# Editing a minibinder against a DUF6438 domain

A tyrosine in one of the target's loops, with three helical residues of the starting binder resting against it, is the landmark of this site. The target is a DUF6438 domain-containing protein from Tenacibaculum sp. MAR_2009_124, and the binder has 73 residues.

Target sequence: MYLNLKMTSILMVITFCYSCSLQNKFLPIHVEKKECLYGCQAYSVRISNDKKLEFEGKKNTVLIGKFSVVLSKSEHMSLLAQYEKIDYSKKNTSEERYIYDLQVTEIRDNRNFYSFQKKDIDNMEVAKFIVLLEEILKNKKVIN

Starting binder: NPSLGKSLSERIDDLLRRAEELGIPFTPEEEEMVRRYREGGLDYLDDEARREAFRKLLRRLQREVAEIEDAQQ

The two are predicted to dock like this:
């Protein structure tokens, strides 16, 4: 009885601290879809631990300006789970190889930065993260 | 949050500068487009015909800069 209660309390404390550490490693996540010459949607988002998405519509989006978007628990968890799969050890595309009139997307967190154009993406997990993010933004009616 | 990367106009300006430094020739019409772009920025490109002509220029310059820089390796 006494031994089991003490070991259970120690394990609960260790588990709780371990879980908190994992949640703080890469937040906040920033995504920017930059302007292009083809009337693409330009916007930025910031994803925090508070199940919020800070959206700024810059050009050709449904909403222009800064908005705070509430995420459901499942939306927030799905975004973070997909983000965690990204392998940042792959090189960023050189800006010398960008097609100058096509959209550039930037993704960063506290430790990492990745920049690409859709034609050059060879990081499948980045592509999946952007698709998921944009589906959520469309459902929230902030982008087309 | 400010972007860490270059804006569209910064990328265009860098390409134009590199093309000029490498001595890539511009036609008189292309020189006029660049002059007007430098005066009005992206607002000059709000017109569809001007934007398409300028896009063709940028694609040519990007190709020619890459060819020259690859040859200099």
């Amino acid at each position: 009885m006494y031994l089991n209660l003490k070991m259970t309390s120690i394990l609960m404390v260790i588990t709780f601290c371990y879980s908190c550490s994992l949640q703080n490693k890469f937040l906040p996540i920033h995504v920017e879809k930059k302007e292009c010459l083809y009337g693409c949607q330009a916007y930025s988002v910031r994803i925090s631990n508070d199940k919020k998405l800070e959206f700024e519509g810059k050009k050709n989006t449904v909403l222009i300006g800064k908005f705070s978007v509430v995420l459901s628990k499942s939306e927030h968890m799905s975004l973070l789970a997909q983000y965690e799969k990204i392998d940042y050890s792959k090189k960023n595309t050189s800006e010398e190889r960008y097609i100058y009139d096509l959209q550039v997307t930037e993704i960063r967190d506290n430790r990492n930065f990745y920049s690409f154009q859709k034609k050059d993406i060879d990081n499948m997990e980045v592509a999946k993260f952007i698709v998921l993010l944009e589906e959520i933004l469309k459902n929230k009616k902030v982008i087309n | 949050n400010p972007s860490l990367g270059k804006s569209l106009s910064e990328r265009i300006d860098d390409l134009l500068r590199r093309a000029e430094e490498l001595g890539i020739p511009f036609t008189p019409e292309e020189e006029e487009m660049v002059r007007r772009y430098r005066e009005g920025g992206l607002d000059y490109l709000d017109d569809e015909a001007r934007r398409e002509a300028f896009r063709k220029l940028l694609r040519r310059l990007q190709r020619e800069v890459a060819e020259i820089e690859d040859a200099q390796q």

All structures and effects on binding here are computed predictions, not measurements.

That tyrosine is Tyr100. The binder's helices 1 and 4 meet it and the target loop around Leu37, while the binder's N-terminal loop lies along the target's His30, Glu106 and Arg108. Each step edits the incumbent, meaning the best design so far, and is compared with it.

## Step 1

Does the variant with Arg11 to Ala and Arg18 to Asn show enhanced affinity over the starting design?

Prediction: No, diminished.

In helix 1, Arg11 rests against the target's Tyr100 and Arg18 grazes its Glu96. With both shortened and uncharged, the binder has no reliable placement. Lost cover for the tyrosine is a plausible cause, but the edits cannot be separated.

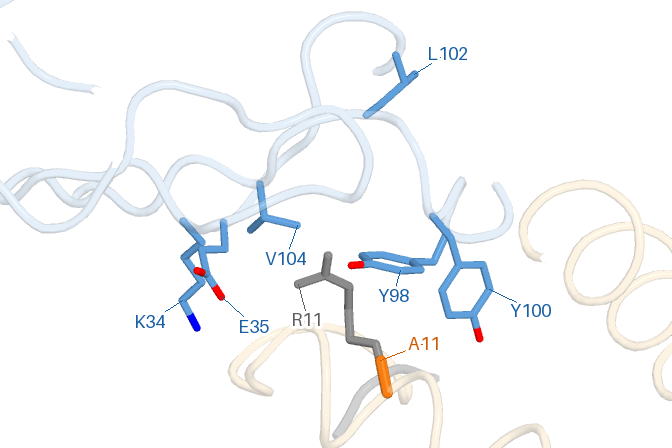
Arg11 to Ala near the target's Tyr100 and Val104, with the old side chain gray, the new one orange and target residues blue. Here and below, any dashes link polar atoms that lie close in one sampled model; the text counts only contacts that most of the models share.

## Step 2

Is Gly5 to Asp likely to be harmful to binding?

Prediction: Yes, likely harmful.

Gly5, in the N-terminal loop, hydrogen-bonds through its backbone to the target's Lys34 and Glu106. With aspartate there, the modelled complex becomes uncertain, perhaps because the new carboxylate repels Glu106.

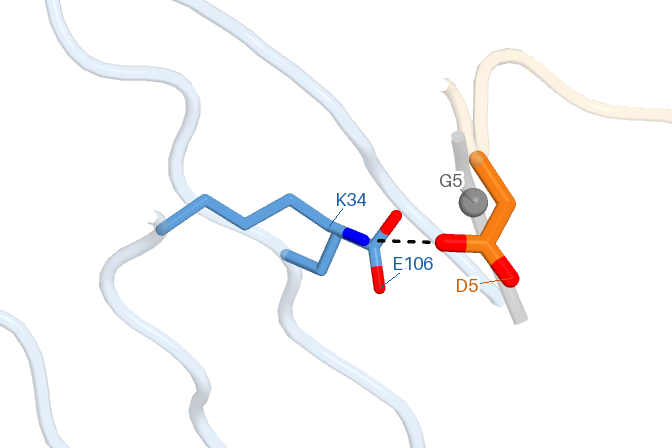
Gly5 to Asp beside the target's Lys34 and Glu106.

## Step 3

In what direction, if any, would Gly5 to Asp plus Leu45 to Thr move binding?

Prediction: Downward.

Leu45, in helix 3, only brushes the target's Leu37. Again no trustworthy arrangement emerges. Asp5 does that by itself, so all we learn about threonine is that it offers no rescue.

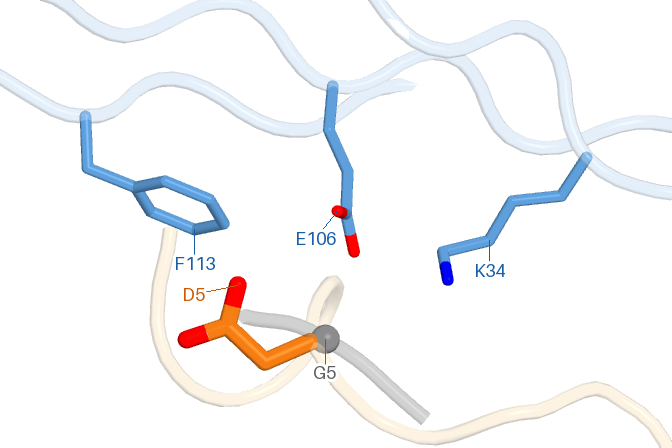
Gly5 to Asp, laid onto the earlier design's pose, near the target's Lys34, Glu106 and Phe113.

## Step 4

Does Arg11 to His make this a better or a worse binder?

Prediction: Neither; it stays comparable.

Histidine keeps contact with the target's Tyr100, adds Tyr98 and forms a backbone hydrogen bond to Tyr100. However, the binder settles differently, and its Ser3 loses hydrogen bonds to the target's Glu32, Lys34 and Glu106. Gains and losses may cancel, and the starting design remains the incumbent.

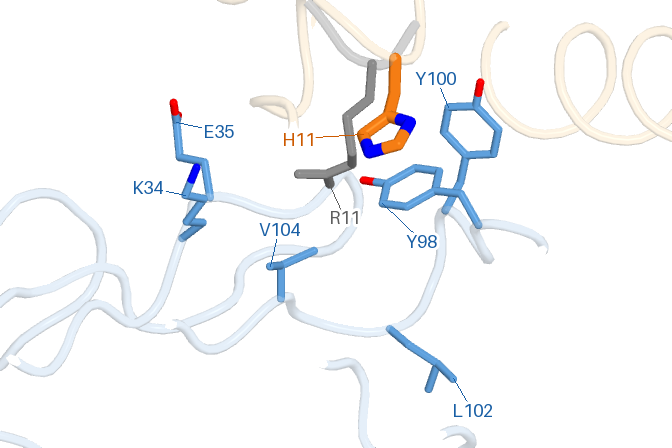
Arg11 to His near the target's Tyr98 and Tyr100.

## Step 5

Does pairing Asn1 to Leu with Leu58 to Val sacrifice binding strength?

Prediction: No, strength improves, and both edits carry forward.

Leu1 gives up asparagine's hydrogen bond to the target's His30 but lies against both His30 and Arg108, bonding to the latter through its backbone. In helix 4, the smaller Val58 draws back from the target's Tyr100.

Nearby, the binder's Arg55 takes over Arg51's hydrogen bond to the target's Leu37 backbone while losing its salt bridge to Asp101, and the binder's Gln62 gains a bond to the Tyr100 backbone. Better nonpolar contact at the tip or a reseated helix could be responsible; neither edit is tested alone.

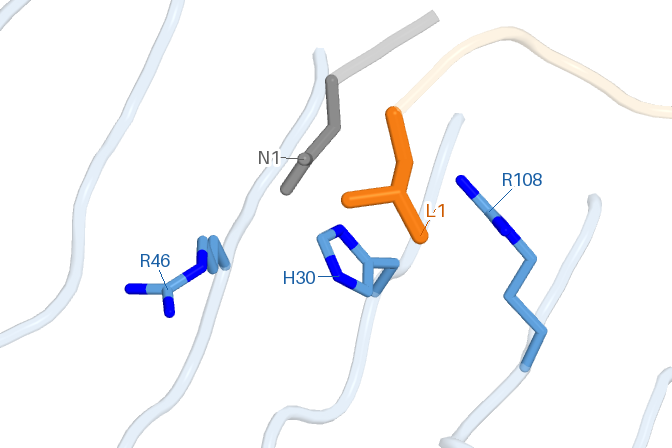
Asn1 to Leu beside the target's His30 and Arg108.

## Step 6

Does Arg11 to His show enhanced affinity over this incumbent?

Prediction: No, diminished.

Arg11 now spans the target's Tyr100 and Val104, whereas histidine trades Val104 for Tyr98. Despite gains elsewhere, the binder's Arg18 loses its hydrogen bond to Tyr100, and its Arg55 lets go of the target's Leu37 backbone. The previously neutral swap seems to have more to disturb here.

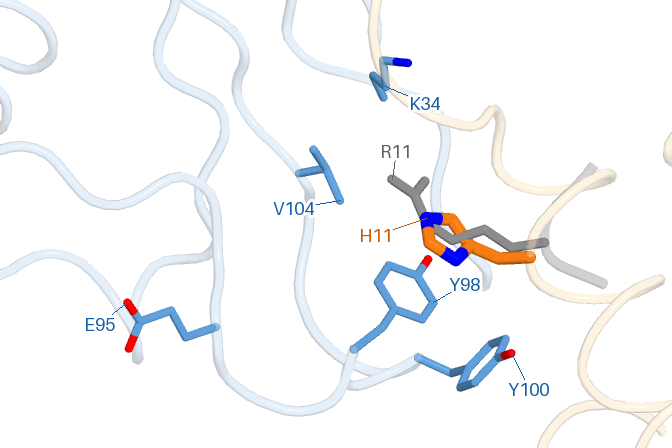
Arg11 to His among the target's Tyr98, Tyr100 and Val104.

## Step 7

Is Arg55 to Tyr likely to be harmful to binding?

Prediction: Yes, likely very harmful.

This helix 4 position touches the target's Leu37, Tyr38 and Asp101. Tyrosine keeps those neighbors and hydrogen-bonds to Asp101, but the bond to the Leu37 backbone passes to the binder's Arg51. The binder's Arg18 and Arg59 also lose bonds to the target's Tyr100 and Tyr38, respectively. A rigid, neutral ring probably substitutes poorly for a flexible cation beside an aspartate.

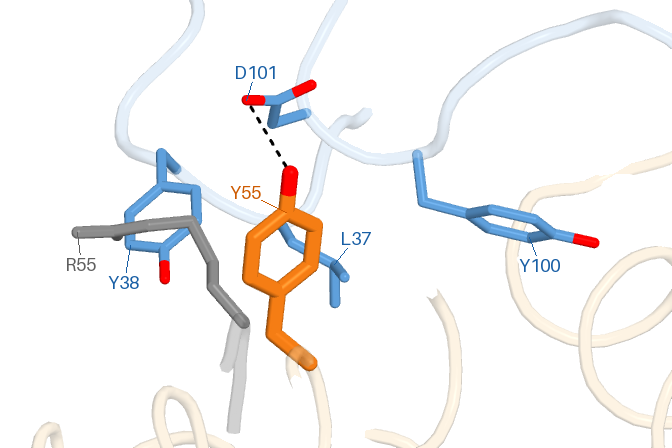
Arg55 to Tyr among the target's Leu37, Tyr38 and Asp101.

## Step 8

Which way, if any, would Leu1 to Tyr plus Leu8 to Trp move binding?

Prediction: Sharply downward.

Leu1 lies on the target's His30 and Arg108, and Leu8, in helix 1, nestles against its Glu35, Cys36 and Leu37. With aromatics at both positions, the binder cannot be placed dependably. Crowding is a reasonable guess, at either site or both.

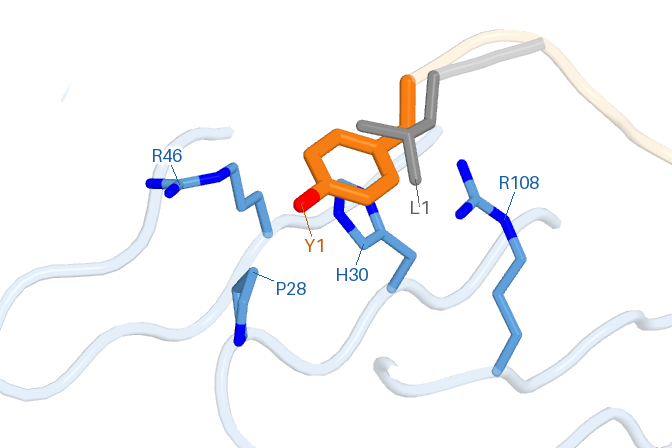
Leu1 to Tyr near the target's His30 and Arg108.

## Step 9

Do Val58 to Ala and Arg59 to Gln together make a better or a worse binder?

Prediction: A much worse binder.

Ala58 sits against the target's Tyr100, which valine only skims. Arg59, also in helix 4, hydrogen-bonds to the target's Tyr38, leans on Ile99 and forms a salt bridge with Asp101; glutamine retains only faint contact with Tyr100 and Asp101. The missing charge is the likelier culprit, though alanine may contribute.

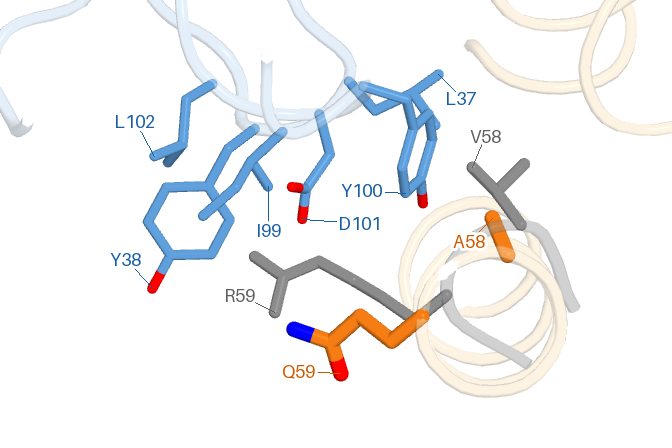
Arg59 to Gln and Val58 to Ala near the target's Tyr38, Tyr100 and Asp101.

## Step 10

Does Gly5 to Ser sacrifice binding strength?

Prediction: No, strength improves, and Ser5 joins the incumbent.

Serine keeps the backbone hydrogen bond to the target's Glu106, restores the one to Lys34 and bonds to Glu106 with its hydroxyl. The binder's Leu4 also gains a backbone bond to Glu106. Evidently a side chain fits here, and a small neutral donor seems to suit the glutamate where aspartate's charge does not.

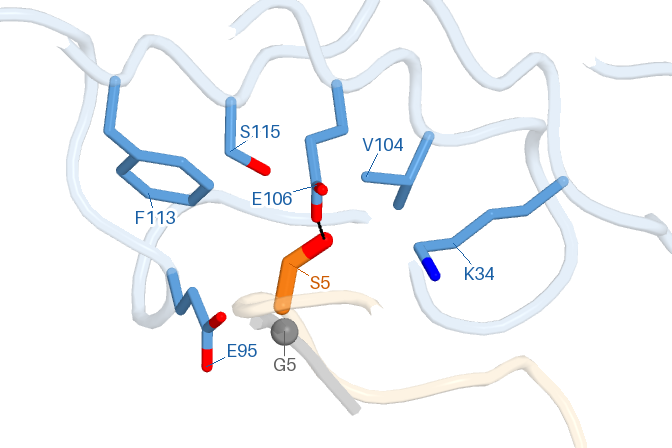
Gly5 to Ser near the target's Lys34 and Glu106.

## Step 11

Does the variant with Arg55 to Leu and Gln62 to Met show enhanced affinity?

Prediction: No, diminished.

Both helix 4 replacements stay in contact with the target, but their side chains cannot make the old hydrogen bonds: Arg55's to the Leu37 backbone, and Gln62's to the backbone of Tyr98 and Tyr100. The binder's Arg59 also loses its salt bridge to the target's Asp101. Nonpolar contact apparently fails to compensate, though each edit's share is unknown.

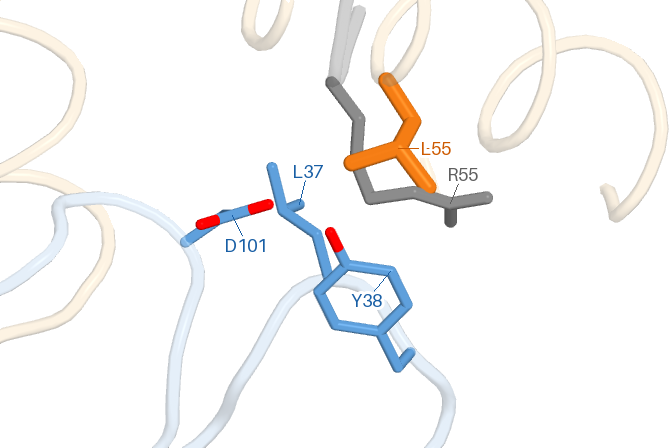
Arg55 to Leu among the target's Leu37, Tyr38 and Asp101.

## Step 12

With Ser5 in place, is Arg11 to His likely to be harmful to binding?

Prediction: Yes, likely harmful.

Here Arg11 hydrogen-bonds to the backbone of the target's Tyr100 and Leu102 and reaches Val104. Histidine stays with Tyr98 and Tyr100, probably too short for the farther partners. The binder's Arg18, Arg55 and Gln62 each lose a hydrogen bond too.

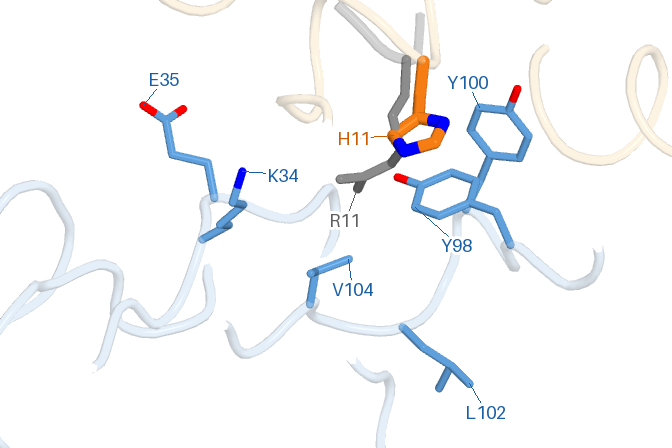
Arg11 to His near the target's Tyr100, Leu102 and Val104.

## Step 13

Where would Leu8 to His plus Leu15 to Ile take binding?

Prediction: Far downward.

These helix 1 leucines meet different target loops, Leu8 at Glu35 to Leu37 and Leu15 at Tyr100. The variant finds no convincing fit. A polar ring may spoil the first contact, or a beta-branched side chain the second. Both replacements of Leu8 accompany large predicted losses, but neither comes alone.

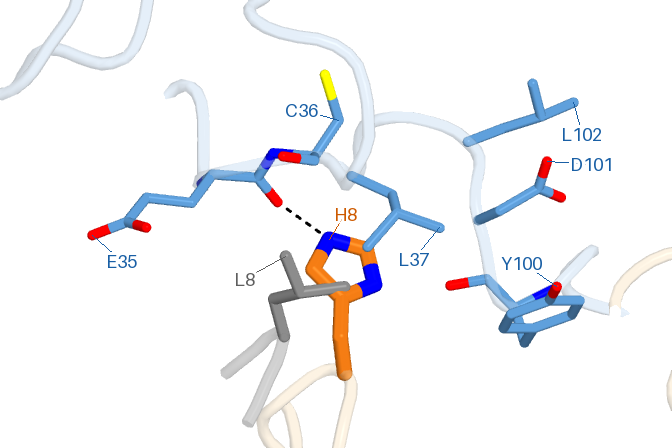
Leu8 to His beside the target's Glu35, Cys36 and Leu37.

## Step 14

Does Ala66 to Glu make a better or a worse binder?

Prediction: A better binder, so Glu66 is kept.

Ala66, late in helix 4, has no lasting contact with the target, and glutamate merely grazes the target's Glu96, a like charge. The contacts do not explain this gain.

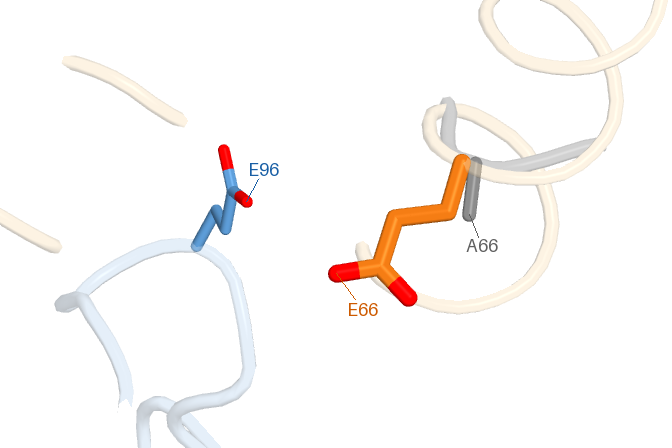
Ala66 to Glu near the target's Glu96.

## Step 15

With Glu66 in place, does Arg11 to His sacrifice binding strength?

Prediction: Yes, strength is sacrificed.

Histidine again exchanges the target's Val104 for Tyr98. The binder's N-terminal loop gains bonds to the target's Lys34, but its Arg18 releases Tyr100, and its Arg55 loses the bond to the Leu37 backbone. These losses recur whenever histidine fares worse, suggesting that Arg11 helps position its fellow arginines.

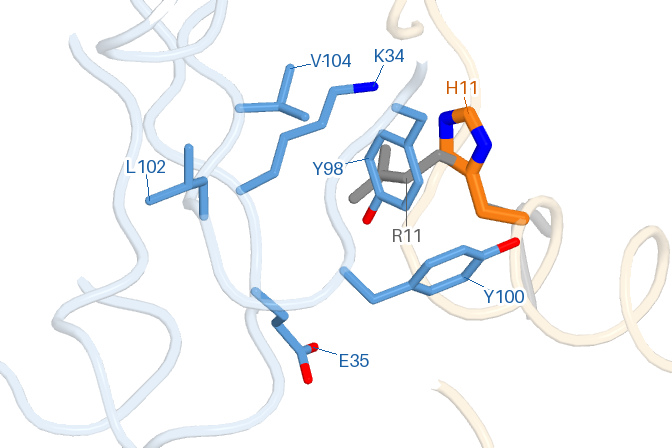
Arg11 to His beside the target's Tyr98, Tyr100 and Val104.

## Step 16

Does the Leu42 to Met variant show enhanced affinity over the incumbent?

Prediction: No, comparable.

Either side chain at this helix 3 position makes only glancing contact with the target's Glu35 and Lys59. A conservative swap at the rim presumably changes little, and Leu42 stays.

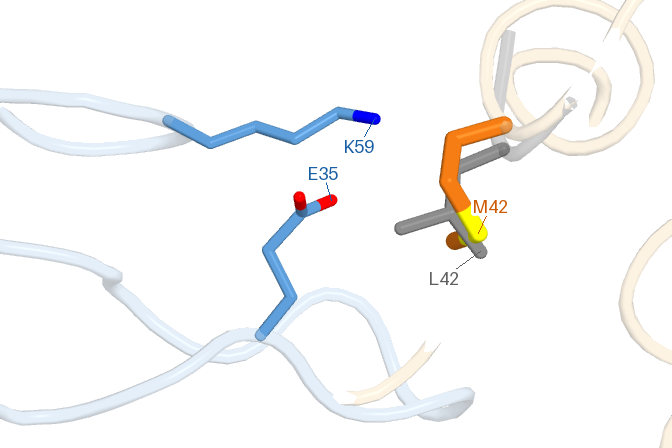
Leu42 to Met near the target's Glu35 and Lys59.

## Step 17

Is Gln62 to Asn likely to be harmful to binding?

Prediction: Yes, likely very harmful.

Asparagine offers the same amide on a side chain one carbon shorter. It still touches the target's Tyr100 but loses the hydrogen bonds to the Tyr98 and Tyr100 backbone, and the binder's Ser3, Ser5 and Arg59 lose contacts as well. Taken with Met62, this suggests the position needs both polarity and reach.

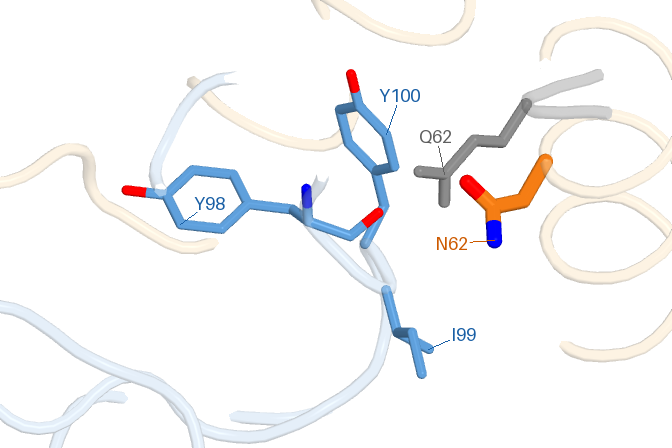
Gln62 to Asn beside the target's Tyr98, Ile99 and Tyr100.

## Step 18

In what direction, if any, would Leu42 to Met plus Arg59 to Tyr move binding?

Prediction: Steeply downward.

Met42 remains peripheral, skimming the target's Glu35. Tyr59 makes no persistent contact, forfeiting arginine's hold on the target's Tyr38, Ile99 and Asp101. Since Met42 alone is neutral, the loss points to position 59 and probably its salt bridge.

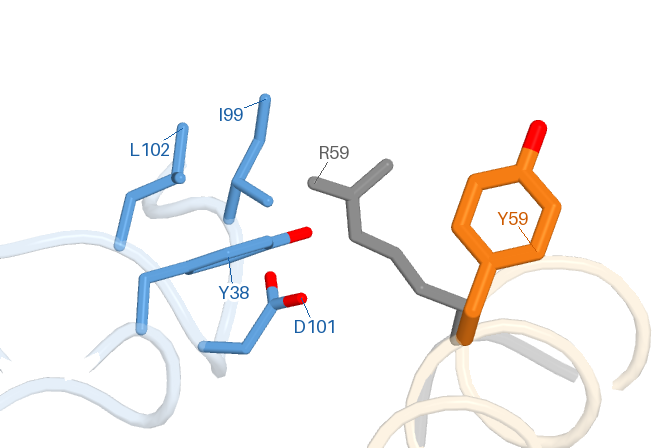
Arg59 to Tyr near the target's Tyr38, Ile99 and Asp101.

## Step 19

Does Leu4 to Arg make a better or a worse binder?

Prediction: Neither; it stays comparable.

In the N-terminal loop, Leu4 rests on the target's Arg108 and Phe113 and bonds to Glu106 through its backbone. Arginine only brushes Glu106 and Phe113. The contacts do not show why this costs so little, and Leu4 is retained.

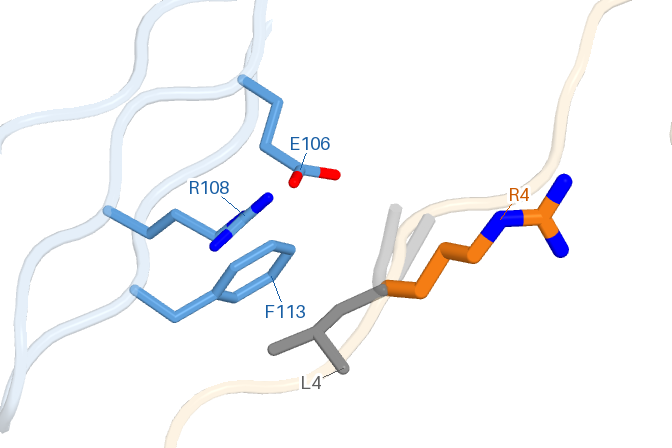
Leu4 to Arg near the target's Glu106, Arg108 and Phe113.

## The resulting design

The best design overall is the incumbent from step 14, carrying Asn1 to Leu, Gly5 to Ser, Leu58 to Val and Ala66 to Glu. It is predicted to bind far better than the start, with a confidently modelled interface.

Final binder: LPSLSKSLSERIDDLLRRAEELGIPFTPEEEEMVRRYREGGLDYLDDEARREAFRKLVRRLQREVEEIEDAQQ

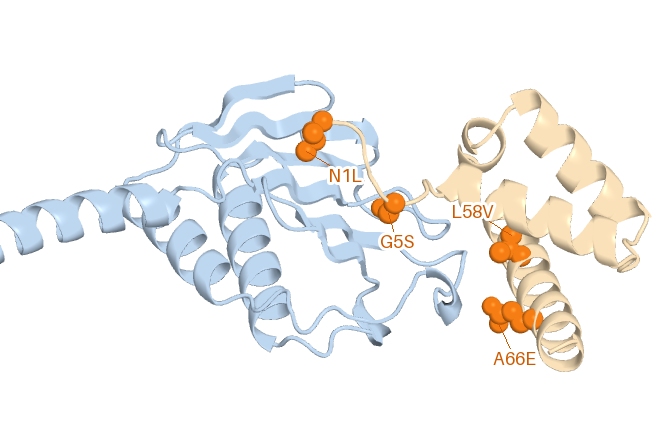
The whole final complex, target pale blue and binder pale orange, with side chains that differ from the start as orange spheres.

## What does this target want from a binder?

The predictions favor long, polar side chains on helix 4: Arg55 for the target's Leu37 backbone, Arg59 for its Asp101 and Tyr38, and Gln62 for its Tyr98 and Tyr100 backbone. On helix 1, they favor Arg11 across the target's Tyr100 and Val104. Leu8 and Leu15 look worth keeping as nonpolar contacts, although they are changed only in paired edits.

In the binder's N-terminal loop, the predictions favor a small hydrogen-bond donor at position 5, facing the target's Glu106. Leu1 and Val58 are supported only as a pair, and Glu66 helps for unclear reasons. Positions 4 and 42 tolerate the one swap tried at each.

The predictions argue against an acid at position 5, histidine at 11 in the improved designs, tyrosine at 55 or 59, and a shorter amide at 62. Around these target loops, touching the right residues appears insufficient unless the polar groups also reach their partners.